The target was methionine--tRNA ligase from Candidatus Kaiserbacteria bacterium RIFCSPLOWO2_01_FULL_51_21, the enzyme that attaches methionine to its tRNA. The site combined charged loops and strands with a small hydrophobic patch on a helix.

Target sequence, possibly a single domain: MEQEKKDLITLEDFKKVDLRIGTIRTAELVPNTDKLLRLLVDLGEEEPRQIIAGIAPFIPDPATLVGTQCVFVANMAPRELRGLVSSGMLLAARTKDGVFAFLRPTAELPVGTRLT

Starting binder, a 125-residue nanobody: QVQLQESGGGLVQAGGSLRLSCAASGRTDEIEAIGWFRQAPGKEREFVATIYLYLDLTYYTDSVKGRFTISRDNAKNTVYLQMNSLKPDDTAVYYCAALTDFDSDSLDPKEYAYWGQGTQVTVSS

Predicted structure:
């Protein structure tokens, strides 16, 4: 499948996206779904957030995610997935050949560190 | 915008076969999965089968496992539902639908952003 080009954005547009380093505190399969994990994510706020991610097929054991730092979009509008509220988005990459990867910092950072 | 067009429906005797096609056009690079759903008169739309396009990962509802096969061609703009050993209970309008959100569950019809118009499958005894 050929990728279509996306329109250019301004720096002002890019700055609307709140990207942060978060630590996954829990990760559980969502029952009766084909790929949903329920994550509790520490973004340096008063309480961890619930974020639903469609990554279960790529993660044989969700427990391996616990304690890892990843990149999250912190200002996604909350949305409901299978009756669960998701208040953010985990960033990940995949290739057409089936390689799947998270984006991680090269060094451990304070939880909630904002990306620029 | 994604547009979906079903074809291949019709009348068939019990035990027979049909092949449904779902042709996708528009921004097809945004499609994560194509699902087939069906709706019999007086019933809610139910999940039949899905294929994730970049992994060829497939899921089927229990009542069609072993009888139905979802696949796609190399161009990846058309998804097929091969329906074998058809039963009268398979009679329904069949819809294809496109899932564009990576974080959505493919089994839930509410998660699909784009729908075809449907094609009637009638299985006579």
């Amino acid at each position: 499948m050929e990728q279509e080009k996306k329109d250019l954005i301004t720096l002002e547009d890019f700055k609307k996206v709140d990207l942060r380093i978060g630590t996954i505190r829990t990760a559980e399969l969502v029952p009766n779904t084909d790929k949903l994990l329920r994550l509790l994510v520490d973004l340096g706020e008063e309480e961890p957030r619930q974020i639903i991610a469609g990554i279960a097929p790529f993660i044989p054991d969700p427990a391996t995610l616990v304690g890892t730092q990843c990149v999250f979009v912190a200002n996604m509008a909350p949305r409901e997935l299978r009756g669960l509220v998701s208040s953010g988005m985990l960033l990940a990459a995949r290739t057409k050949d089936g390689v799947f990867a998270f984006l991680r910092p090269t060094a451990e950072l304070p939880v909630g560190t904002r990306l620029t | 915008q994604v547009q979906l067009q079903e074809s291949g429906g019709g009348l068939v005797q019990a035990g027979g076969s049909l092949r449904l096609s779902c042709a996708a056009s528009g921004r097809t690079d945004e499609i994560e999965a194509i699902g087939w759903f069906r709706q019999a008169p007086g019933k809610e739309r139910e999940f039949v089968a899905t294929i994730y396009l970049y992994l060829d990962l497939t899921y089927y509802t229990d009542s069609v496992k072993g009888r139905f096969t979802i696949s796609r061609d190399n161009a990846k703009n058309t998804v097929y539902l091969q329906m074998n050993s058809l039963k009268p209970d398979d009679t329904a309008v069949y819809y294809c639908a496109a899932l564009t959100d990576f974080d959505s569950d493919s089994l839930d019809p509410k998660e699909y952003a784009y729908w075809g118009q449907g094609t009637q499958v009638t299985v006579s005894s």

Numbering runs sequentially along each chain and follows no antibody scheme. At the start, the binder's CDR3 reached target D34, K35, R79, R82 and R94, while CDR2 covered the helical patch at P57 and F58. All structures and outcomes here were computed, and none was checked by experiment. Each mutant was made from the best design so far, called the template.

## L55→Y, S104→T and S106→K

The mutant carrying L55→Y, S104→T and S106→K scored far below the starting design. Binder L55 had rested against target F58, and S106 had hydrogen-bonded to target D34. The mutant could not be placed reliably on the target, so no single mutation could be blamed.

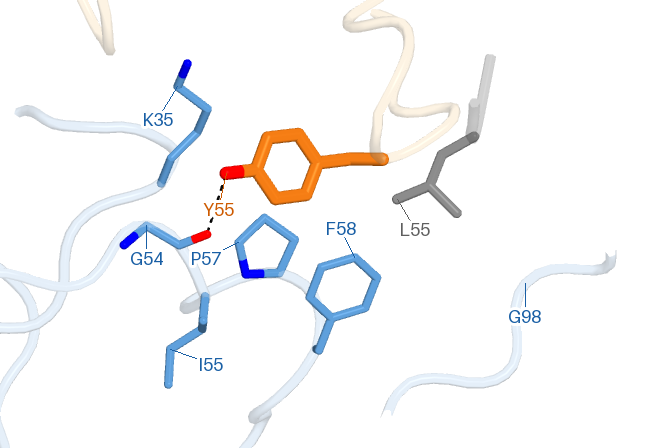
L55→Y near target P57, F58 and G98, with the old side chain gray, the new one orange and target residues blue. The close-ups each come from a single predicted structure, whose polar contacts are dashed; the text follows the consensus of the predictions, so the two can differ.

## S104→R

On its own, S104→R made the modelled interaction much weaker. The CDR3 serine had only grazed target K35, L36 and L81, and the mutant had no dependable pose. A long, positive side chain may have been hard to accommodate near target K35 and R79.

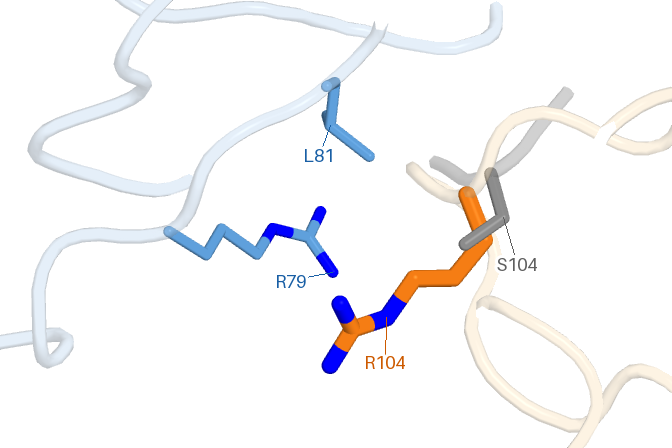
S104→R beside target R79 and L81.

## L107→R

L107→R scored above the starting design and became the template. The leucine had lain against target T33 and D34, whereas arginine kept the D34 contact and added a salt bridge to it. Pairing with that carboxylate probably outweighed the losses elsewhere, which included binder Y52's hydrogen bond to the same residue.

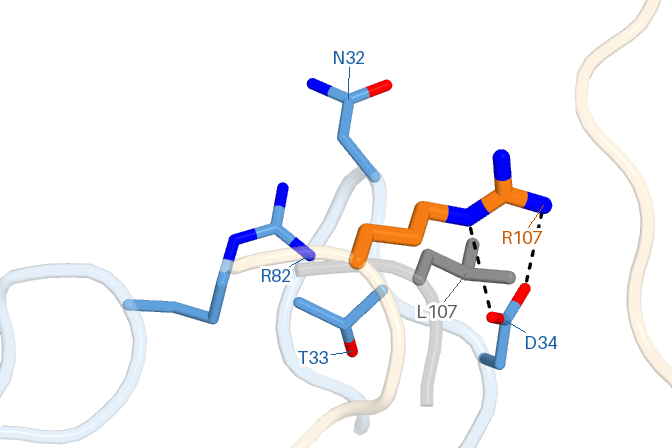
L107→R with target T33, D34 and R82.

## E32→D, Y54→W and L57→Y

Together, E32→D, Y54→W and L57→Y were far inferior by the score and were dropped. Binder D32 kept the salt bridge to target R94, W54 still met target F58 and R94, and position 57 shifted from target F58 to P57. Such modest contact changes did not explain so large a decline.

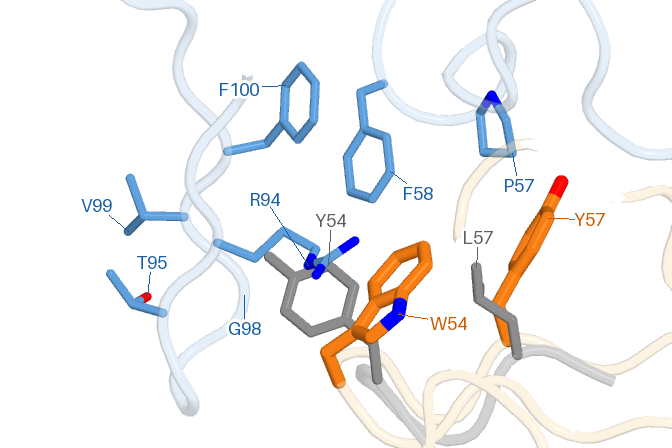
Y54→W and L57→Y among target P57, F58 and R94.

## L55→D, F102→V and D105→N

With L55→D, F102→V and D105→N, the predicted interaction became much weaker, and the template stood. The binder shifted, and D55 formed salt bridges with target K35 and R94. However, V102 lacked the phenylalanine's contacts with target F58 and R94, and neutral N105 gave up the salt bridge to target R82. The CDR3 losses may have outweighed the new charge pairs, although the three effects were not separated.

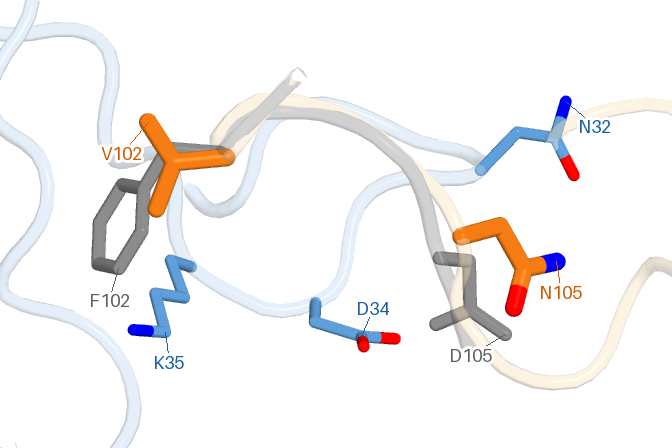
D105→N and F102→V near target N32, D34 and K35, with the old binder laid onto the new pose.

## D29→F and D101→N

D29→F and D101→N strengthened the modelled interaction, and both were carried forward. In CDR1, D29 had sat close to the like charge of target E4, while phenylalanine lay against E4 and K6, plausibly replacing repulsion with packing. Binder positions 101 and 103 lost their salt bridges to target R79, which instead paired with binder E111 and hydrogen-bonded to the backbone of D103. Either mutation could have supplied the gain.

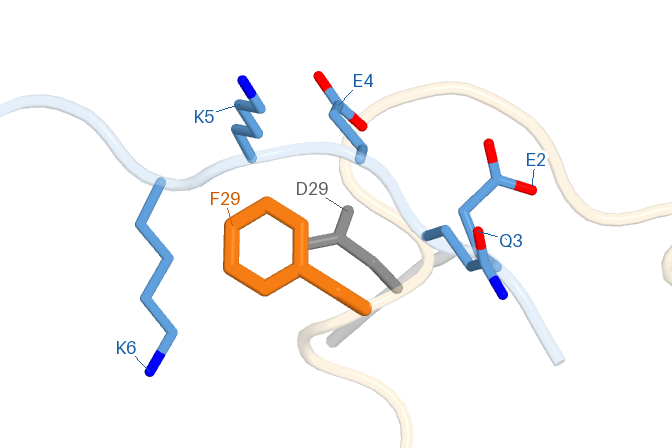
D29→F beside target residues E2 to K6.

## L55→G, Y59→F and S106→N

The combination of L55→G, Y59→F and S106→N was superior by the score and became the template. Binder G55 made a backbone-to-backbone hydrogen bond with target K96, perhaps because losing the side chain allowed a closer approach. F59 kept the tyrosine's contacts with target D34 and K35. N106 lay against target D34 and hydrogen-bonded to it, where the template's serine had only brushed it.

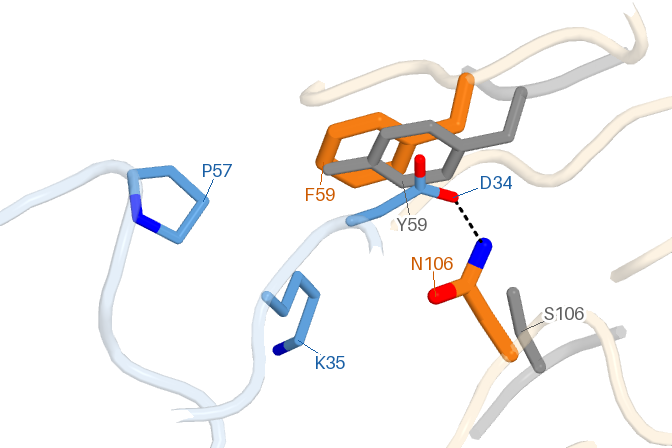
Y59→F and S106→N with target D34, K35 and P57.

## G55→I and F59→Y

G55→I with F59→Y scored below the template and was set aside. Isoleucine reached target F58 and R94 but lost the backbone bond to K96, while tyrosine touched target D34 without K35. The backbone bond may have been worth more than the added hydrophobic contact, though the change at binder position 59 could also have contributed.

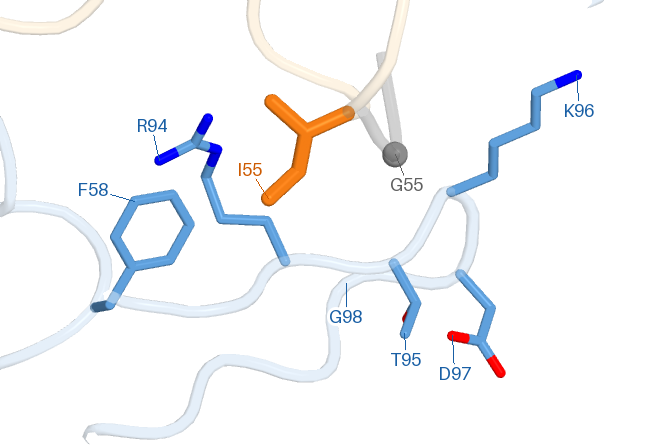
G55→I near target F58, R94 and K96.

## S104→Y

The modelled interaction weakened with S104→Y, so serine stayed. Tyrosine leaned on target R79, which serine had scarcely reached, and the contacts alone did not account for the loss. Taken with the earlier arginine mutant, the result suggested that this part of CDR3 tolerated bulk poorly.

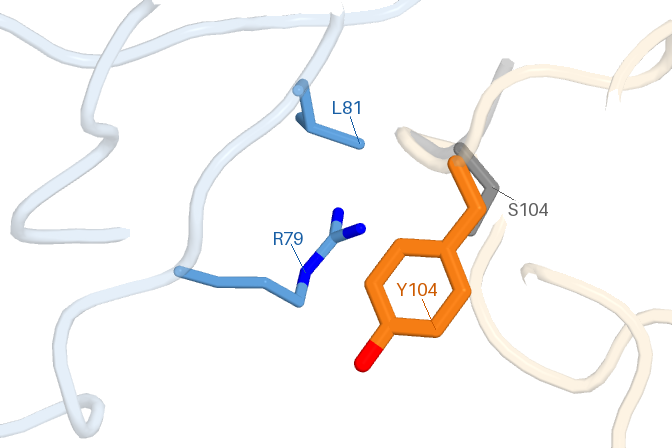
S104→Y beside target R79 and L81.

## E111→D

E111→D scored about level with the template and was not adopted. The shorter acid lost the salt bridge to target R79 and made only marginal contact with L81. That bridge therefore appeared to contribute little.

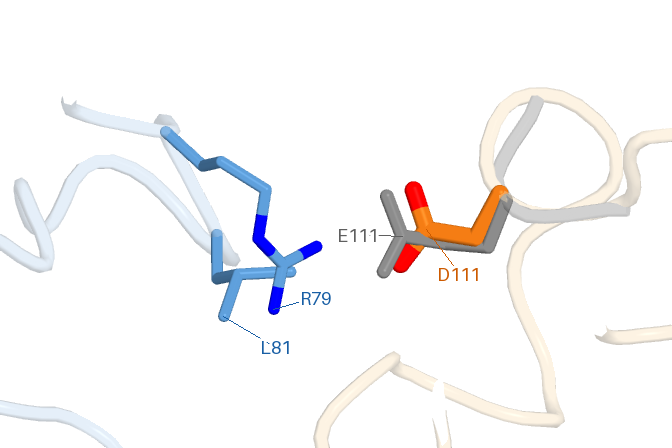
E111→D with target R79 and L81.

## Y52→F and L53→W

Y52→F and L53→W left the predicted interaction essentially unchanged, and the template was retained. Binder F52 met target K35 as tyrosine had, suggesting that the hydroxyl was dispensable. Despite its size, W53 hardly reached target K96, much like the leucine before it.

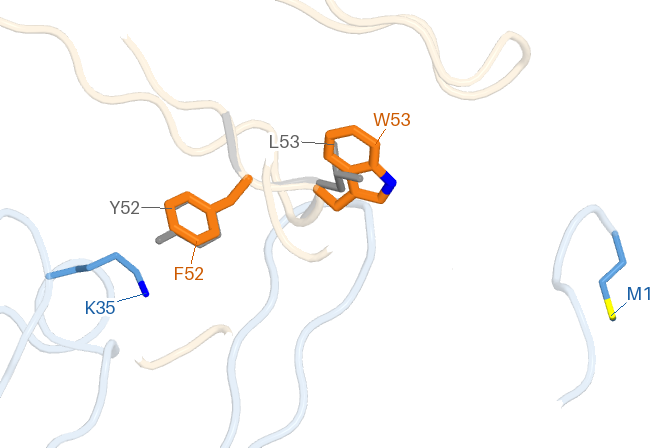
Y52→F and L53→W near target M1 and K35.

## R107→I

R107→I was inferior by the score, and arginine was kept. Isoleucine lost both the packing and the salt bridge with target D34, and neighbouring binder N106 also let go of that residue. As in the earlier comparison with leucine, a positive side chain seemed to suit this acidic spot better than a hydrocarbon.

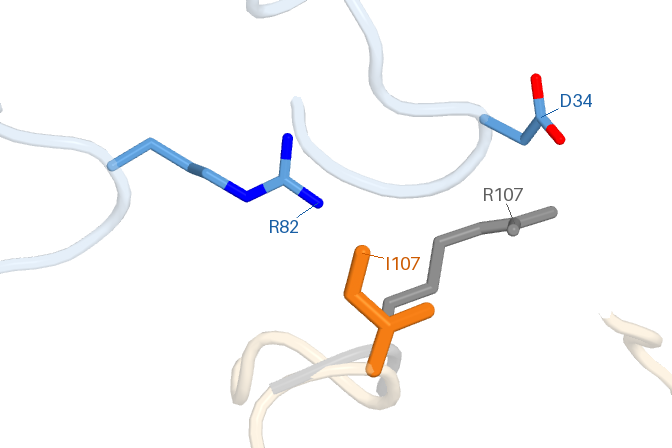
R107→I with target D34 and R82.

## Y52→Q, F59→M and S104→R

A mutant combining Y52→Q, F59→M and S104→R fell far below the template and was discarded. It removed two binder rings that had rested on target K35, and no trustworthy pose emerged. S104→R had done similar damage alone, so this outcome said little about the other two mutations.

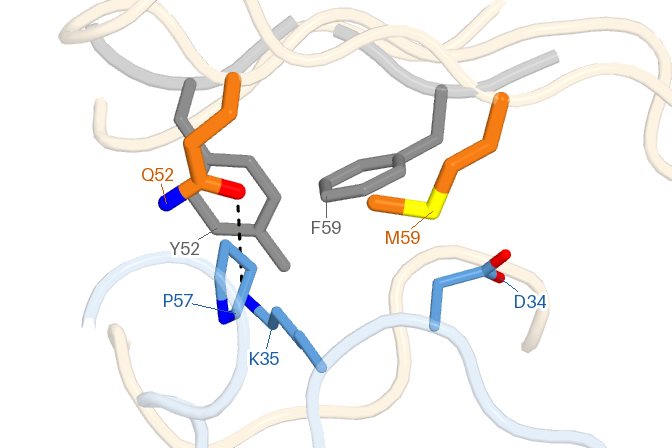
F59→M and Y52→Q near target D34, K35 and P57.

## I34→F and Y54→D

I34→F with Y54→D roughly tied the template, and neither was carried forward. Binder position 34 had no consistent target contact with either side chain. D54 exchanged the ring's packing against target R94 for a salt bridge and also touched T95, possibly an even trade.

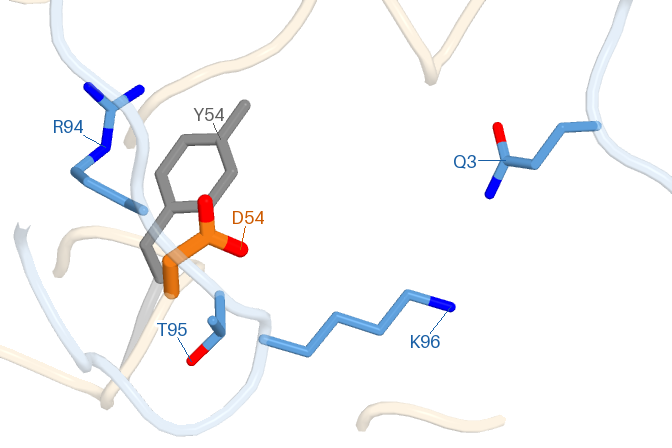
Y54→D beside target R94, T95 and K96.

## Y52→F, L53→W and F102→D

The modelled interaction grew stronger with Y52→F, L53→W and F102→D, and all three entered the template. Binder F102 had contacted target G54, F58 and R94, with a backbone hydrogen bond to K35. Aspartate instead formed salt bridges with both K35 and R94. Binder F52 stayed on target K35, W53 now lay against target M1 and K96, and binder Y54 gained a hydrogen bond to target K35 and contact with F58.

The two CDR2 mutations had made no difference on this same template, so F102→D tipped the result, although it may have needed their presence. An acid between two basic residues offered a likely explanation.

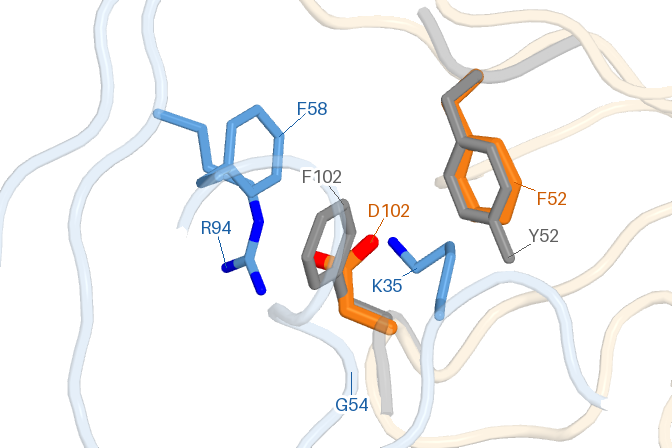
F102→D and Y52→F among target K35, G54, F58 and R94.

## F52→Q

F52→Q scored below the new template and was rejected. Glutamine only skimmed target K35 and R94, where the ring had packed against K35. Binder Y54 also lost its contacts with target K35, F58 and R94, suggesting that an aromatic residue at 52 helped position the rest of CDR2.

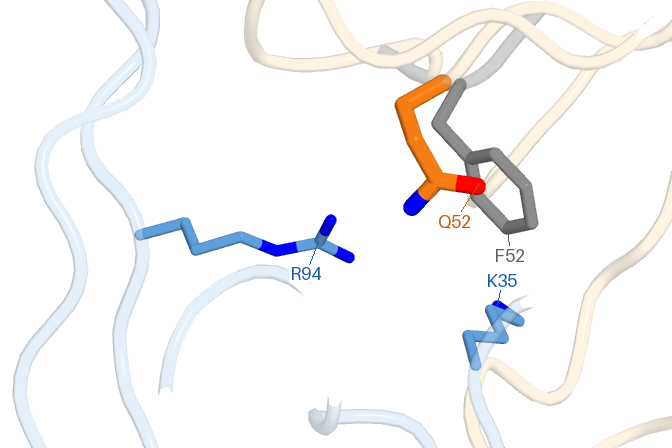
F52→Q with target K35 and R94.

## N106→S

The reversion N106→S weakened the predicted interaction, so asparagine remained. The shorter serine lost the hydrogen bond and packing with target D34, and new contacts between binder N74 and the target's N-terminus apparently did not compensate. This supported a role for S106→N in the earlier triple mutant.

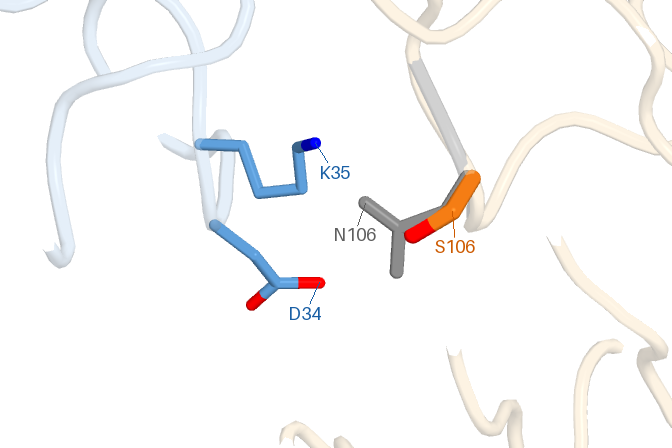
N106→S beside target D34 and K35.

## The best design and what the predictions favored

The best design overall came from the Y52→F, L53→W and F102→D mutant, which also inherited D29→F, L55→G, Y59→F, D101→N, S106→N and L107→R. It scored far above the starting nanobody, and its interface was predicted with confidence.

Final sequence: QVQLQESGGGLVQAGGSLRLSCAASGRTFEIEAIGWFRQAPGKEREFVATIFWYGDLTFYTDSVKGRFTISRDNAKNTVYLQMNSLKPDDTAVYYCAALTNDDSDNRDPKEYAYWGQGTQVTVSS

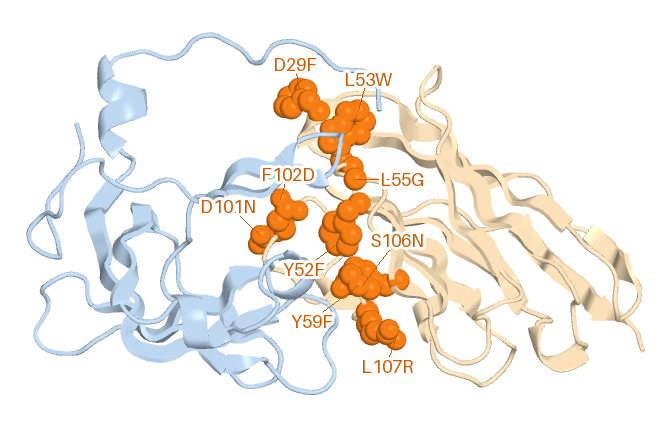
The whole final complex, with the target pale blue, the binder pale orange and side chains that differ from the start as orange spheres.

The predictions favored a CDR3 that matched the site's charges locally. The clearest evidence was for binder R107 and N106, which gave target D34 a positive partner and a hydrogen-bonding amide. Binder D102 paired with target K35 and R94, and binder D105 with target R82, though D105 was never changed alone. Binder D103, never mutated, hydrogen-bonded to target G54 and R79.

Outside CDR3, the models favored an aromatic ring at binder position 52 against target K35. Support was less direct for binder F29 against target E4 and K6, W53 against M1 and K96, F59 against D34 and K35, and G55 at the K96 backbone, since each arrived with other mutations. Binder position 111 accepted a shorter acid, and position 54 tolerated aspartate in a double mutant.

The predictions argued against bulky residues at binder position 104, above all arginine, as well as aliphatic residues at 107, glutamine at 52 and serine at 106. Overall, they favored complementary charges around target D34, K35 and R94, flanked by aromatic packing, with binder positions 55 and 104 kept small.